# A minibinder against a hypersensitive response-inducing protein

A phenylalanine on one strand of the target, a hypersensitive response-inducing protein from leotiomyceta, meets two helices of this 91-residue minibinder. All structures and binding effects here are computed, and none is measured.

Target sequence: MQFSIILALAASASAATLQRRQAQTYPIADFSADCIPHSNYCSHSYNFTVNSDPSLSPSHCSAFVQGPDQLPAVEEGTCSDNVGYTWSIEPTSDGGLDFAIWYAFNARSNITYCASIPASQITTETDGTANTQHYTGPKNLTASISECPA

Starting binder: NPQDYAISEQEYQRYRQVYYQLRRQIEQLGGNRRLVRELDQFARFMQQALRNGRRGRPRLRRSDDEVDQRFDRHILRILRLIQQEERRQQQ

Predicted complex (target, then binder):
């Protein structure tokens, strides 16, 4: 037991082992949502990676949106290294975020995966007069087709 | 006829992304044998379509729209089977 676990728990191997089991099935990794406060606005950032094909480097997806302290909606986010991906964030009335990502696999069709981010994973930090919002949940999102609205 | 369908390397890479997305969902459902067989059939179809594209010109081939429709039908079939299995497991 400890010998096999030690191999699985080696720092890079443990991450690779968990990601190999989940990365065959994990489209969304390293998810972050932050606010960098400025004197009269917040520079919000969303960042994450996506890759279903383990033989390729992950695609990097981001958005920067200036606005008030609350994390903003993103209607059509992009991934700089893979134009097939489009994603969205919609803040919910209870303080969470609805995440969707779709992959256009040909000229006719796409596949969409969704995840609900609960309000408990959005933390407000007070720093002087700024009340900035940050994502504080697991870095890997479990997105699925069944979580998408019908 | 499977030899009528040809795709480029770029198209193959996009369908391969879909393949792994579907594979993840099937594994999350416990690797149901019917779903695994359908996924394997899709993989073989993608690989044949890539070989067809490498061999030659699609002079007597299906149009791009017809190729897209054939891939759509396969992917949608697998998605419907995944949804059926999800509903079954939730009961």
């Amino acid at each position: 037991m400890q010998f096999s676990i030690i191999l699985a728990l080696a720092a890079s191997a443990s991450a690779a082992t968990l990601q190999r089991r989940q990365a065959q099935t994990y489209p969304i990794a390293d998810f972050s949502a932050d606010c960098i406060p400025h004197s009269n606005y917040c520079s919000h950032s969303y960042n994450f990676t996506v890759n279903s094909d383990p033989s390729l480097s992950p695609s990097h997806c981001s958005a920067f949106v200036q606005g008030p302290d609350q994390l903003p909606a993103v209607e059509e986010g992009t991934c700089s290294d893979n134009v097939g991906y489009t994603w969205s964030i919609e803040p919910t009335s209870d303080g969470g975020l609805d995440f969707a990502i779709w992959y256009a696999f040909n000229a006719r069709s796409n596949i969409t995966y969704c995840a609900s981010i609960p309000a408990s994973q959005i933390t407000t930090e007070t720093d002087g007069t700024a009340n900035t919002q940050h994502y504080t949940g697991p870095k890997n999102l479990t997105a699925s087709i069944s979580e998408c609205p019908a | 006829n499977p030899q009528d369908y040809a795709i480029s390397e770029q198209e193959y890479q996009r369908y391969r992304q879909v393949y792994y997305q579907l594979r993840r969902q099937i594994e999350q459902l416990g690797g149901n044998r019917r779903l695994v067989r359908e996924l394997d059939q899709f993989a073989r179809f993608m690989q044949q379509a890539l070989r067809n594209g490498r061999r030659g010109r699609p002079r007597l081939r299906r149009s791009d729209d017809e190729v897209d429709q054939r891939f759509d039908r396969h992917i949608l079939r697998i998605l419907r089977l995944i949804q059926q299995e999800e509903r079954r497991q939730q009961q």

Binder helices 1 and 3 both touch that residue, target F105. Each mutant is compared with the parent sequence, the best design so far, and replacements carry forward only where stated.

## Around target F105 and D53

The first mutant combines V18I and D72M. Binder V18 rests against target Y103, F105 and I111, while D72 hydrogen-bonds to target N106 and S109 and forms a salt bridge with R108. There is reason to expect that the pair makes binding much weaker. No reliable pose emerges. Methionine cannot replace the aspartate's polar bonds, and isoleucine may crowd its site, but their effects cannot be separated.

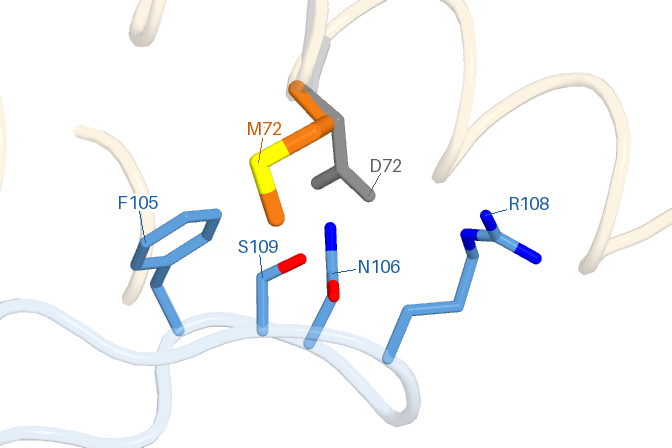
D72M near target N106, R108 and S109, with the old side chain gray, the new one orange and target residues blue. The close-ups each come from a single predicted structure, whose polar contacts are dashed; only those that persist from model to model count as bonds in the text.

R16T replaces an arginine that pairs with target D53 and hydrogen-bonds to S55. This mutant is annotated as lowering predicted affinity. The binder shifts and threonine finds no lasting contact, probably because it lacks the reach and charge this loop calls for.

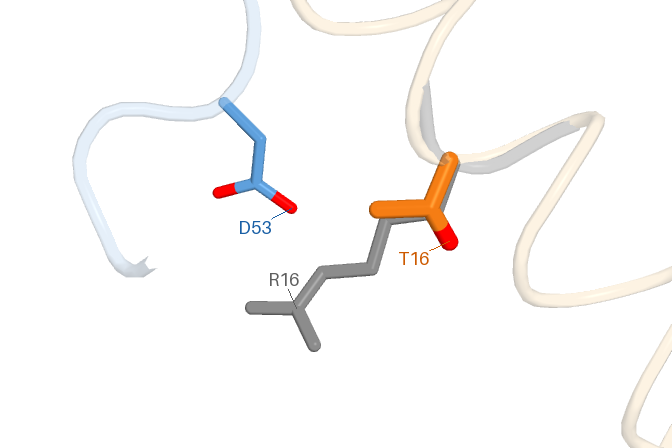
R16T beside target D53.

Y20T and D68Y come together. Binder Y20 lies against target D53 and P54, and D68 against target N106 and R108. The computed call on binding is strongly unfavorable. The binder cannot be placed with confidence. Losing a ring against proline could be responsible, as could trading an acid for bulk beside arginine.

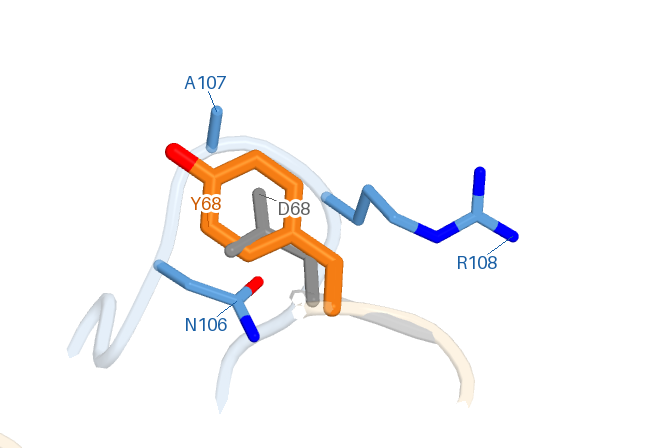
D68Y near target N106, A107 and R108.

Consider R14L with R16I. Binder R14 leans on target F105 and hydrogen-bonds to its backbone, while R16 holds target D53 and S55. Predicted affinity is greatly lowered. There is no dependable pose, plausibly because neither hydrocarbon side chain can supply an arginine's polar bonds.

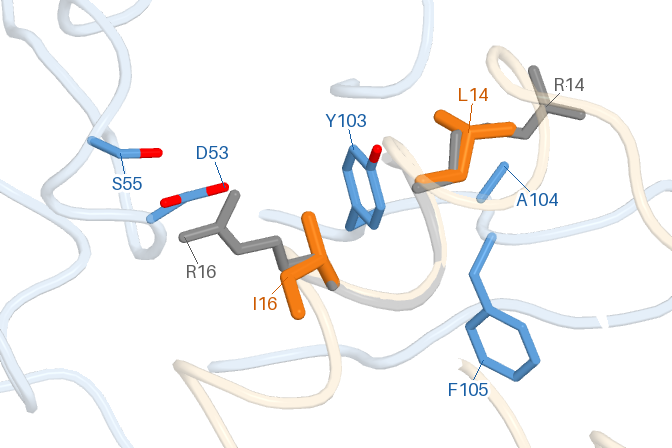
R14L and R16I with target D53, S55 and F105.

## The target's tyrosines and the S52 loop

Q21L is paired with Q47E. Binder Q21 touches and hydrogen-bonds to target Y113, whereas Q47, on helix 2, has no regular contact. There is reason to expect much stronger binding, and both replacements enter the parent sequence. In a shifted pose, L21 nestles against target S52 and Y113, and binder L79 reaches target I145. E47 stays off the interface. Nonpolar packing by leucine is the likelier explanation, though it is not tested alone.

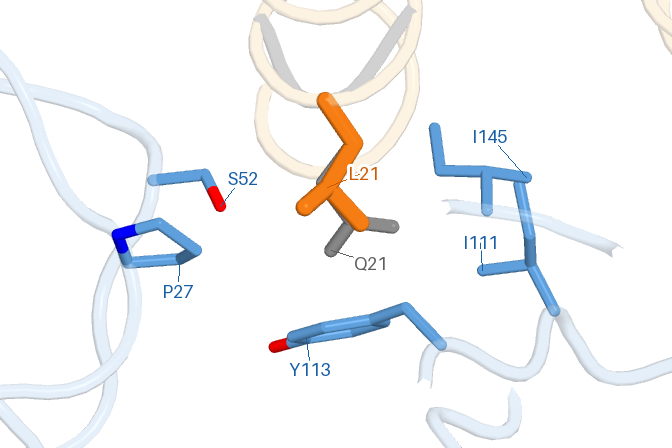
Q21L among target P27, S52 and Y113.

Q17P removes a glutamine that, in the new parent, hydrogen-bonds to target N51, Y85 and the S52 backbone and touches Y103. The mutant is annotated as affinity-lowering in the prediction. Proline keeps only the Y103 contact. The lost bonds probably matter, and proline may also distort helix 1.

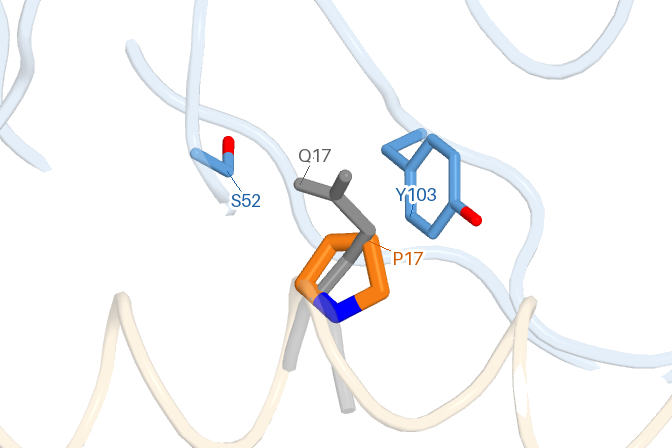
Q17P beside target S52 and Y103.

Y20W enlarges the ring lying across target S52, D53 and P54. The computed call on binding is neutral. Tryptophan covers the same residues despite a shift in pose, suggesting that either aromatic ring serves.

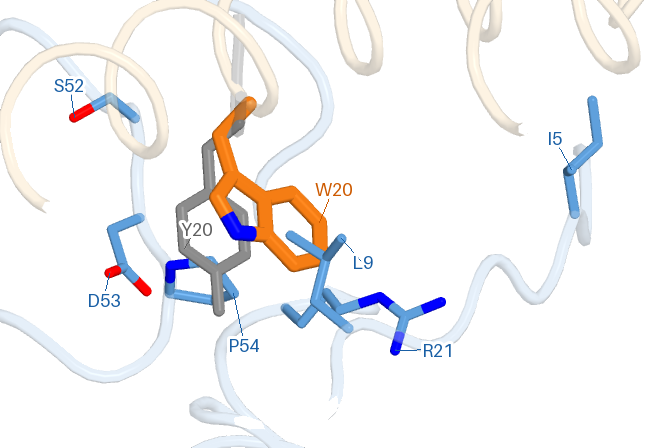
Y20W over target S52, D53 and P54.

Consider Y15S with Q17A. Binder Y15 touches target F105 and hydrogen-bonds to N106, while Q17 bonds to target N51, S52 and Y85. Modelled affinity falls sharply. Serine loses touch with the target and alanine retains only target Y103, so both short side chains may contribute.

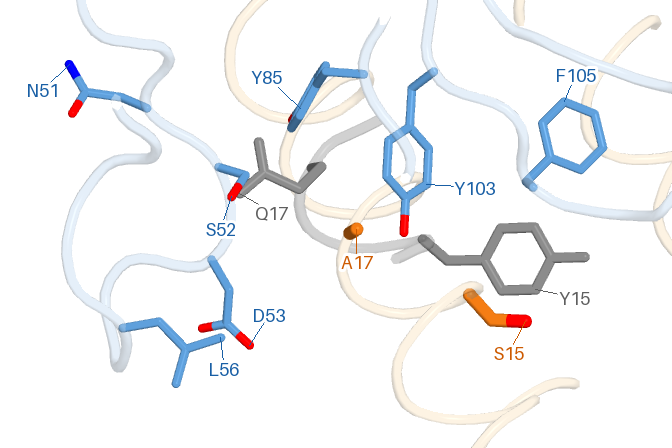
Y15S and Q17A with target N51, S52, Y85 and F105.

## The ends of the interface

Q83R changes a helix 3 residue with no persistent target contact. There is reason to expect stronger binding, and the replacement joins the parent sequence. Arginine makes no lasting contact either, so the gain has no direct explanation. As the pose shifts, binder Q13 meets target L56 and binder Q25 hydrogen-bonds to target S146.

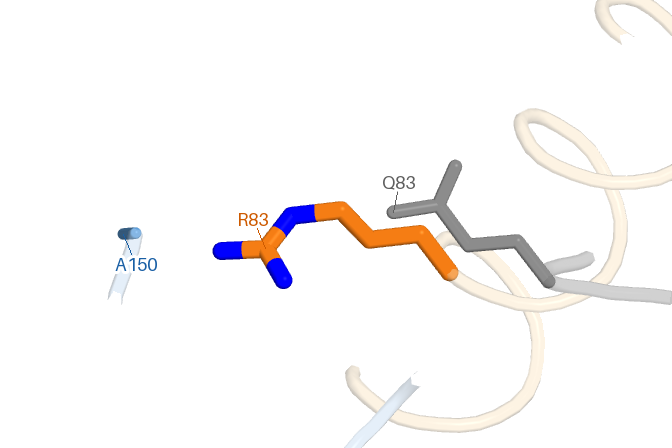
Q83R with target A150.

R24K alters an arginine that hydrogen-bonds to the backbone of target T25 and touches P27. The mutant is annotated as preserving predicted affinity. Lysine keeps the P27 contact without the hydrogen bond, which therefore seems dispensable.

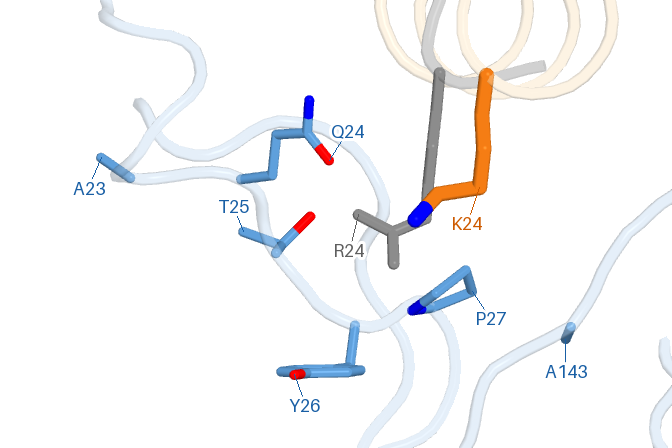
R24K near target T25 and P27.

## Around target Y85 and Y113

Q17H comes with Q69R. Binder Q17 makes its bonds to target N51, S52 and Y85, and Q69 touches target R108. The computed call on binding is unfavorable. Histidine sits against target S52, Y85 and Y103 but loses the N51 and Y85 hydrogen bonds, while R69 brings positive charge close to target R108. Either could be costly.

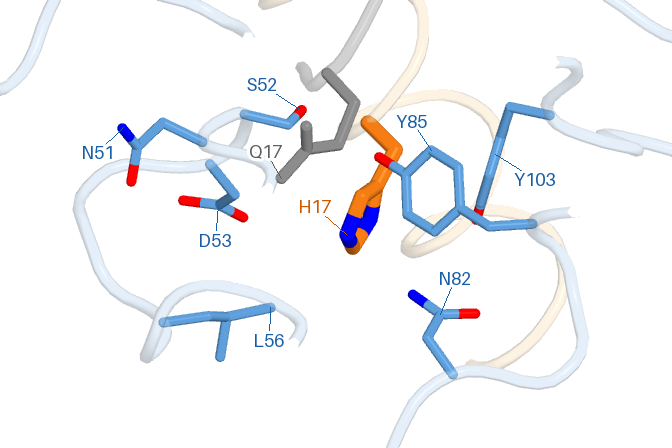
Q17H among target N51, S52, Y85 and Y103.

Consider Q17Y, a lone replacement of that same hydrogen-bonding glutamine. Predicted affinity is lowered. Tyrosine still bonds to target Y85 and touches Y103, but gives up N51 and S52. Glutamine's amide, which both donates and accepts hydrogen bonds, appears to fit this site better than any substitute tried.

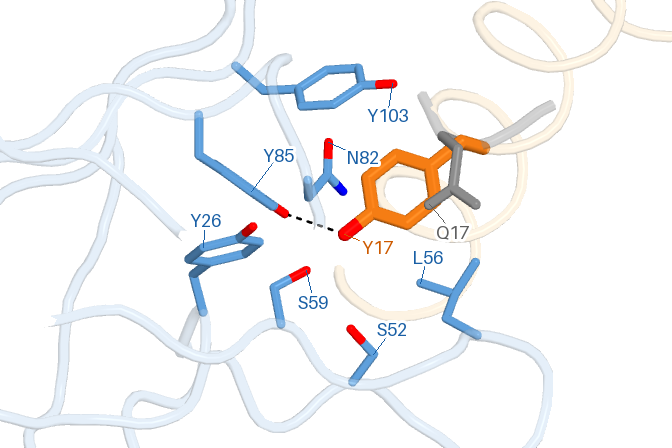
Q17Y near target S52, Y85 and Y103.

L21M replaces the leucine now seated between target P27, S52 and Y113. There is reason to expect weaker binding. Methionine keeps target Y113 but exchanges P27 and S52 for Y85 and Y103 as the binder moves. Being nonpolar is apparently not enough, and leucine's branched shape may matter.

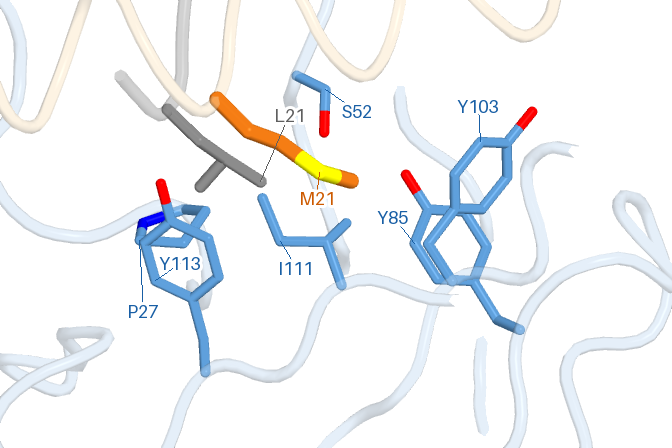
L21M among target P27, S52, Y85, Y103 and Y113.

## The target's N-terminal stretch and the patch beside P27

R23E reverses the charge of a binder residue with no consistent target contact. The mutant is annotated as affinity-lowering by computation. Glutamate touches target R20 and forms a salt bridge and backbone hydrogen bond with target R21, but binder Q25 loses its bond to the backbone of target I145. The new contacts may come at the expense of the main interface.

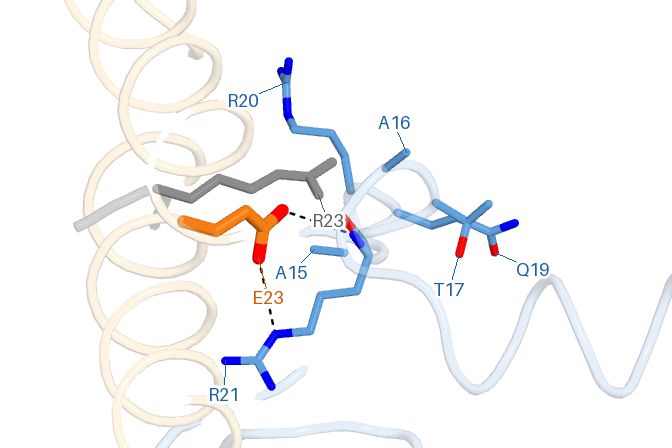
R23E near target R20 and R21.

R23F and E47D replace two binder residues that both stand clear of the target. The predicted effect on binding is judged neutral. Phenylalanine touches target A23 and aspartate gains no regular partner, so these seem to be peripheral changes.

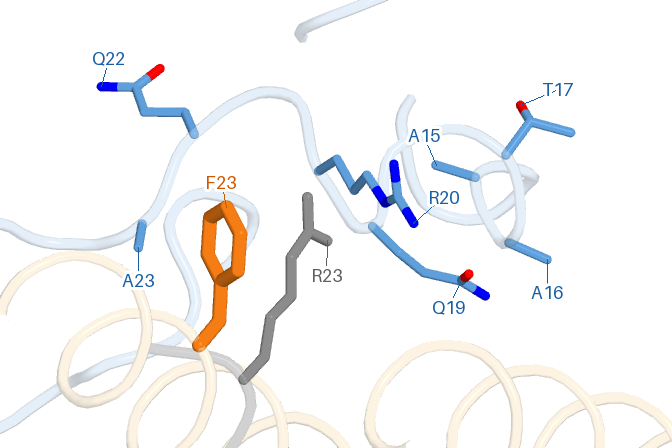
R23F near target Q22 and A23.

Consider Q13R with L21Q. Binder Q13 touches target L56, and L21 lies between target P27, S52 and Y113. Predicted affinity is much lower. Arginine loses L56, and glutamine regains its Y113 hydrogen bond but leaves P27 and S52. Binder R16 and Q17 also each lose a hydrogen bond. This fits a preference for leucine at position 21, although Q13R may share the blame.

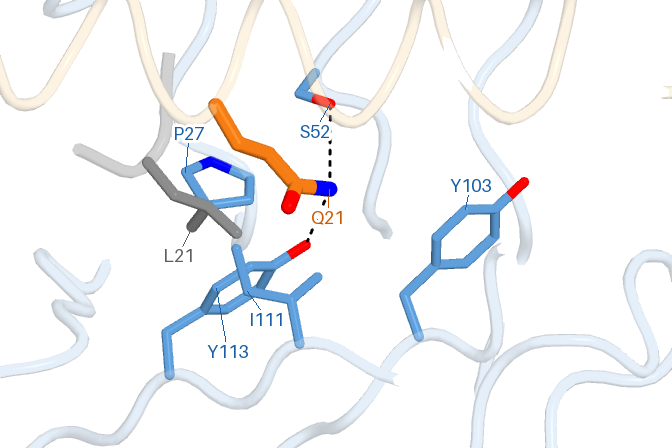
L21Q among target P27, S52 and Y113.

## What the target wants

The best design carries Q21L, Q47E and Q83R. It has a confidently modelled interface and is predicted to bind far better than the start.

Best sequence: NPQDYAISEQEYQRYRQVYYLLRRQIEQLGGNRRLVRELDQFARFMEQALRNGRRGRPRLRRSDDEVDQRFDRHILRILRLIRQEERRQQQ

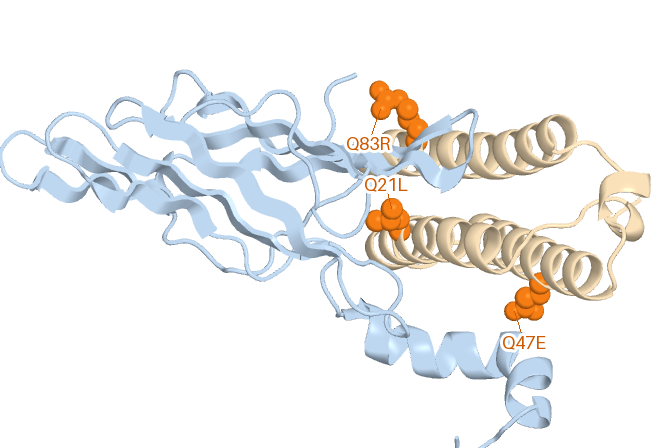
The final complex, with the target pale blue, the binder pale orange and side chains changed from the start as orange spheres.

The predictions favor a binder whose helix 1 carries most of the interface. Leucine at 21 suits target P27, S52 and Y113, glutamine at 17 bonds to target N51, S52 and Y85, and arginine at 16 pairs with target D53. Position 20 accepts tyrosine or tryptophan, and 24 arginine or lysine. Arginine at 83 is favored for reasons that remain unclear.

On evidence from paired replacements only, the predictions also favor keeping binder R14, Y15 and V18 around target F105, and acidic D68 and D72 near target R108. They argue against shortening binder R16, replacing Q17, putting methionine at 21 or glutamate at 23 and, less certainly, placing positive charge beside target R108.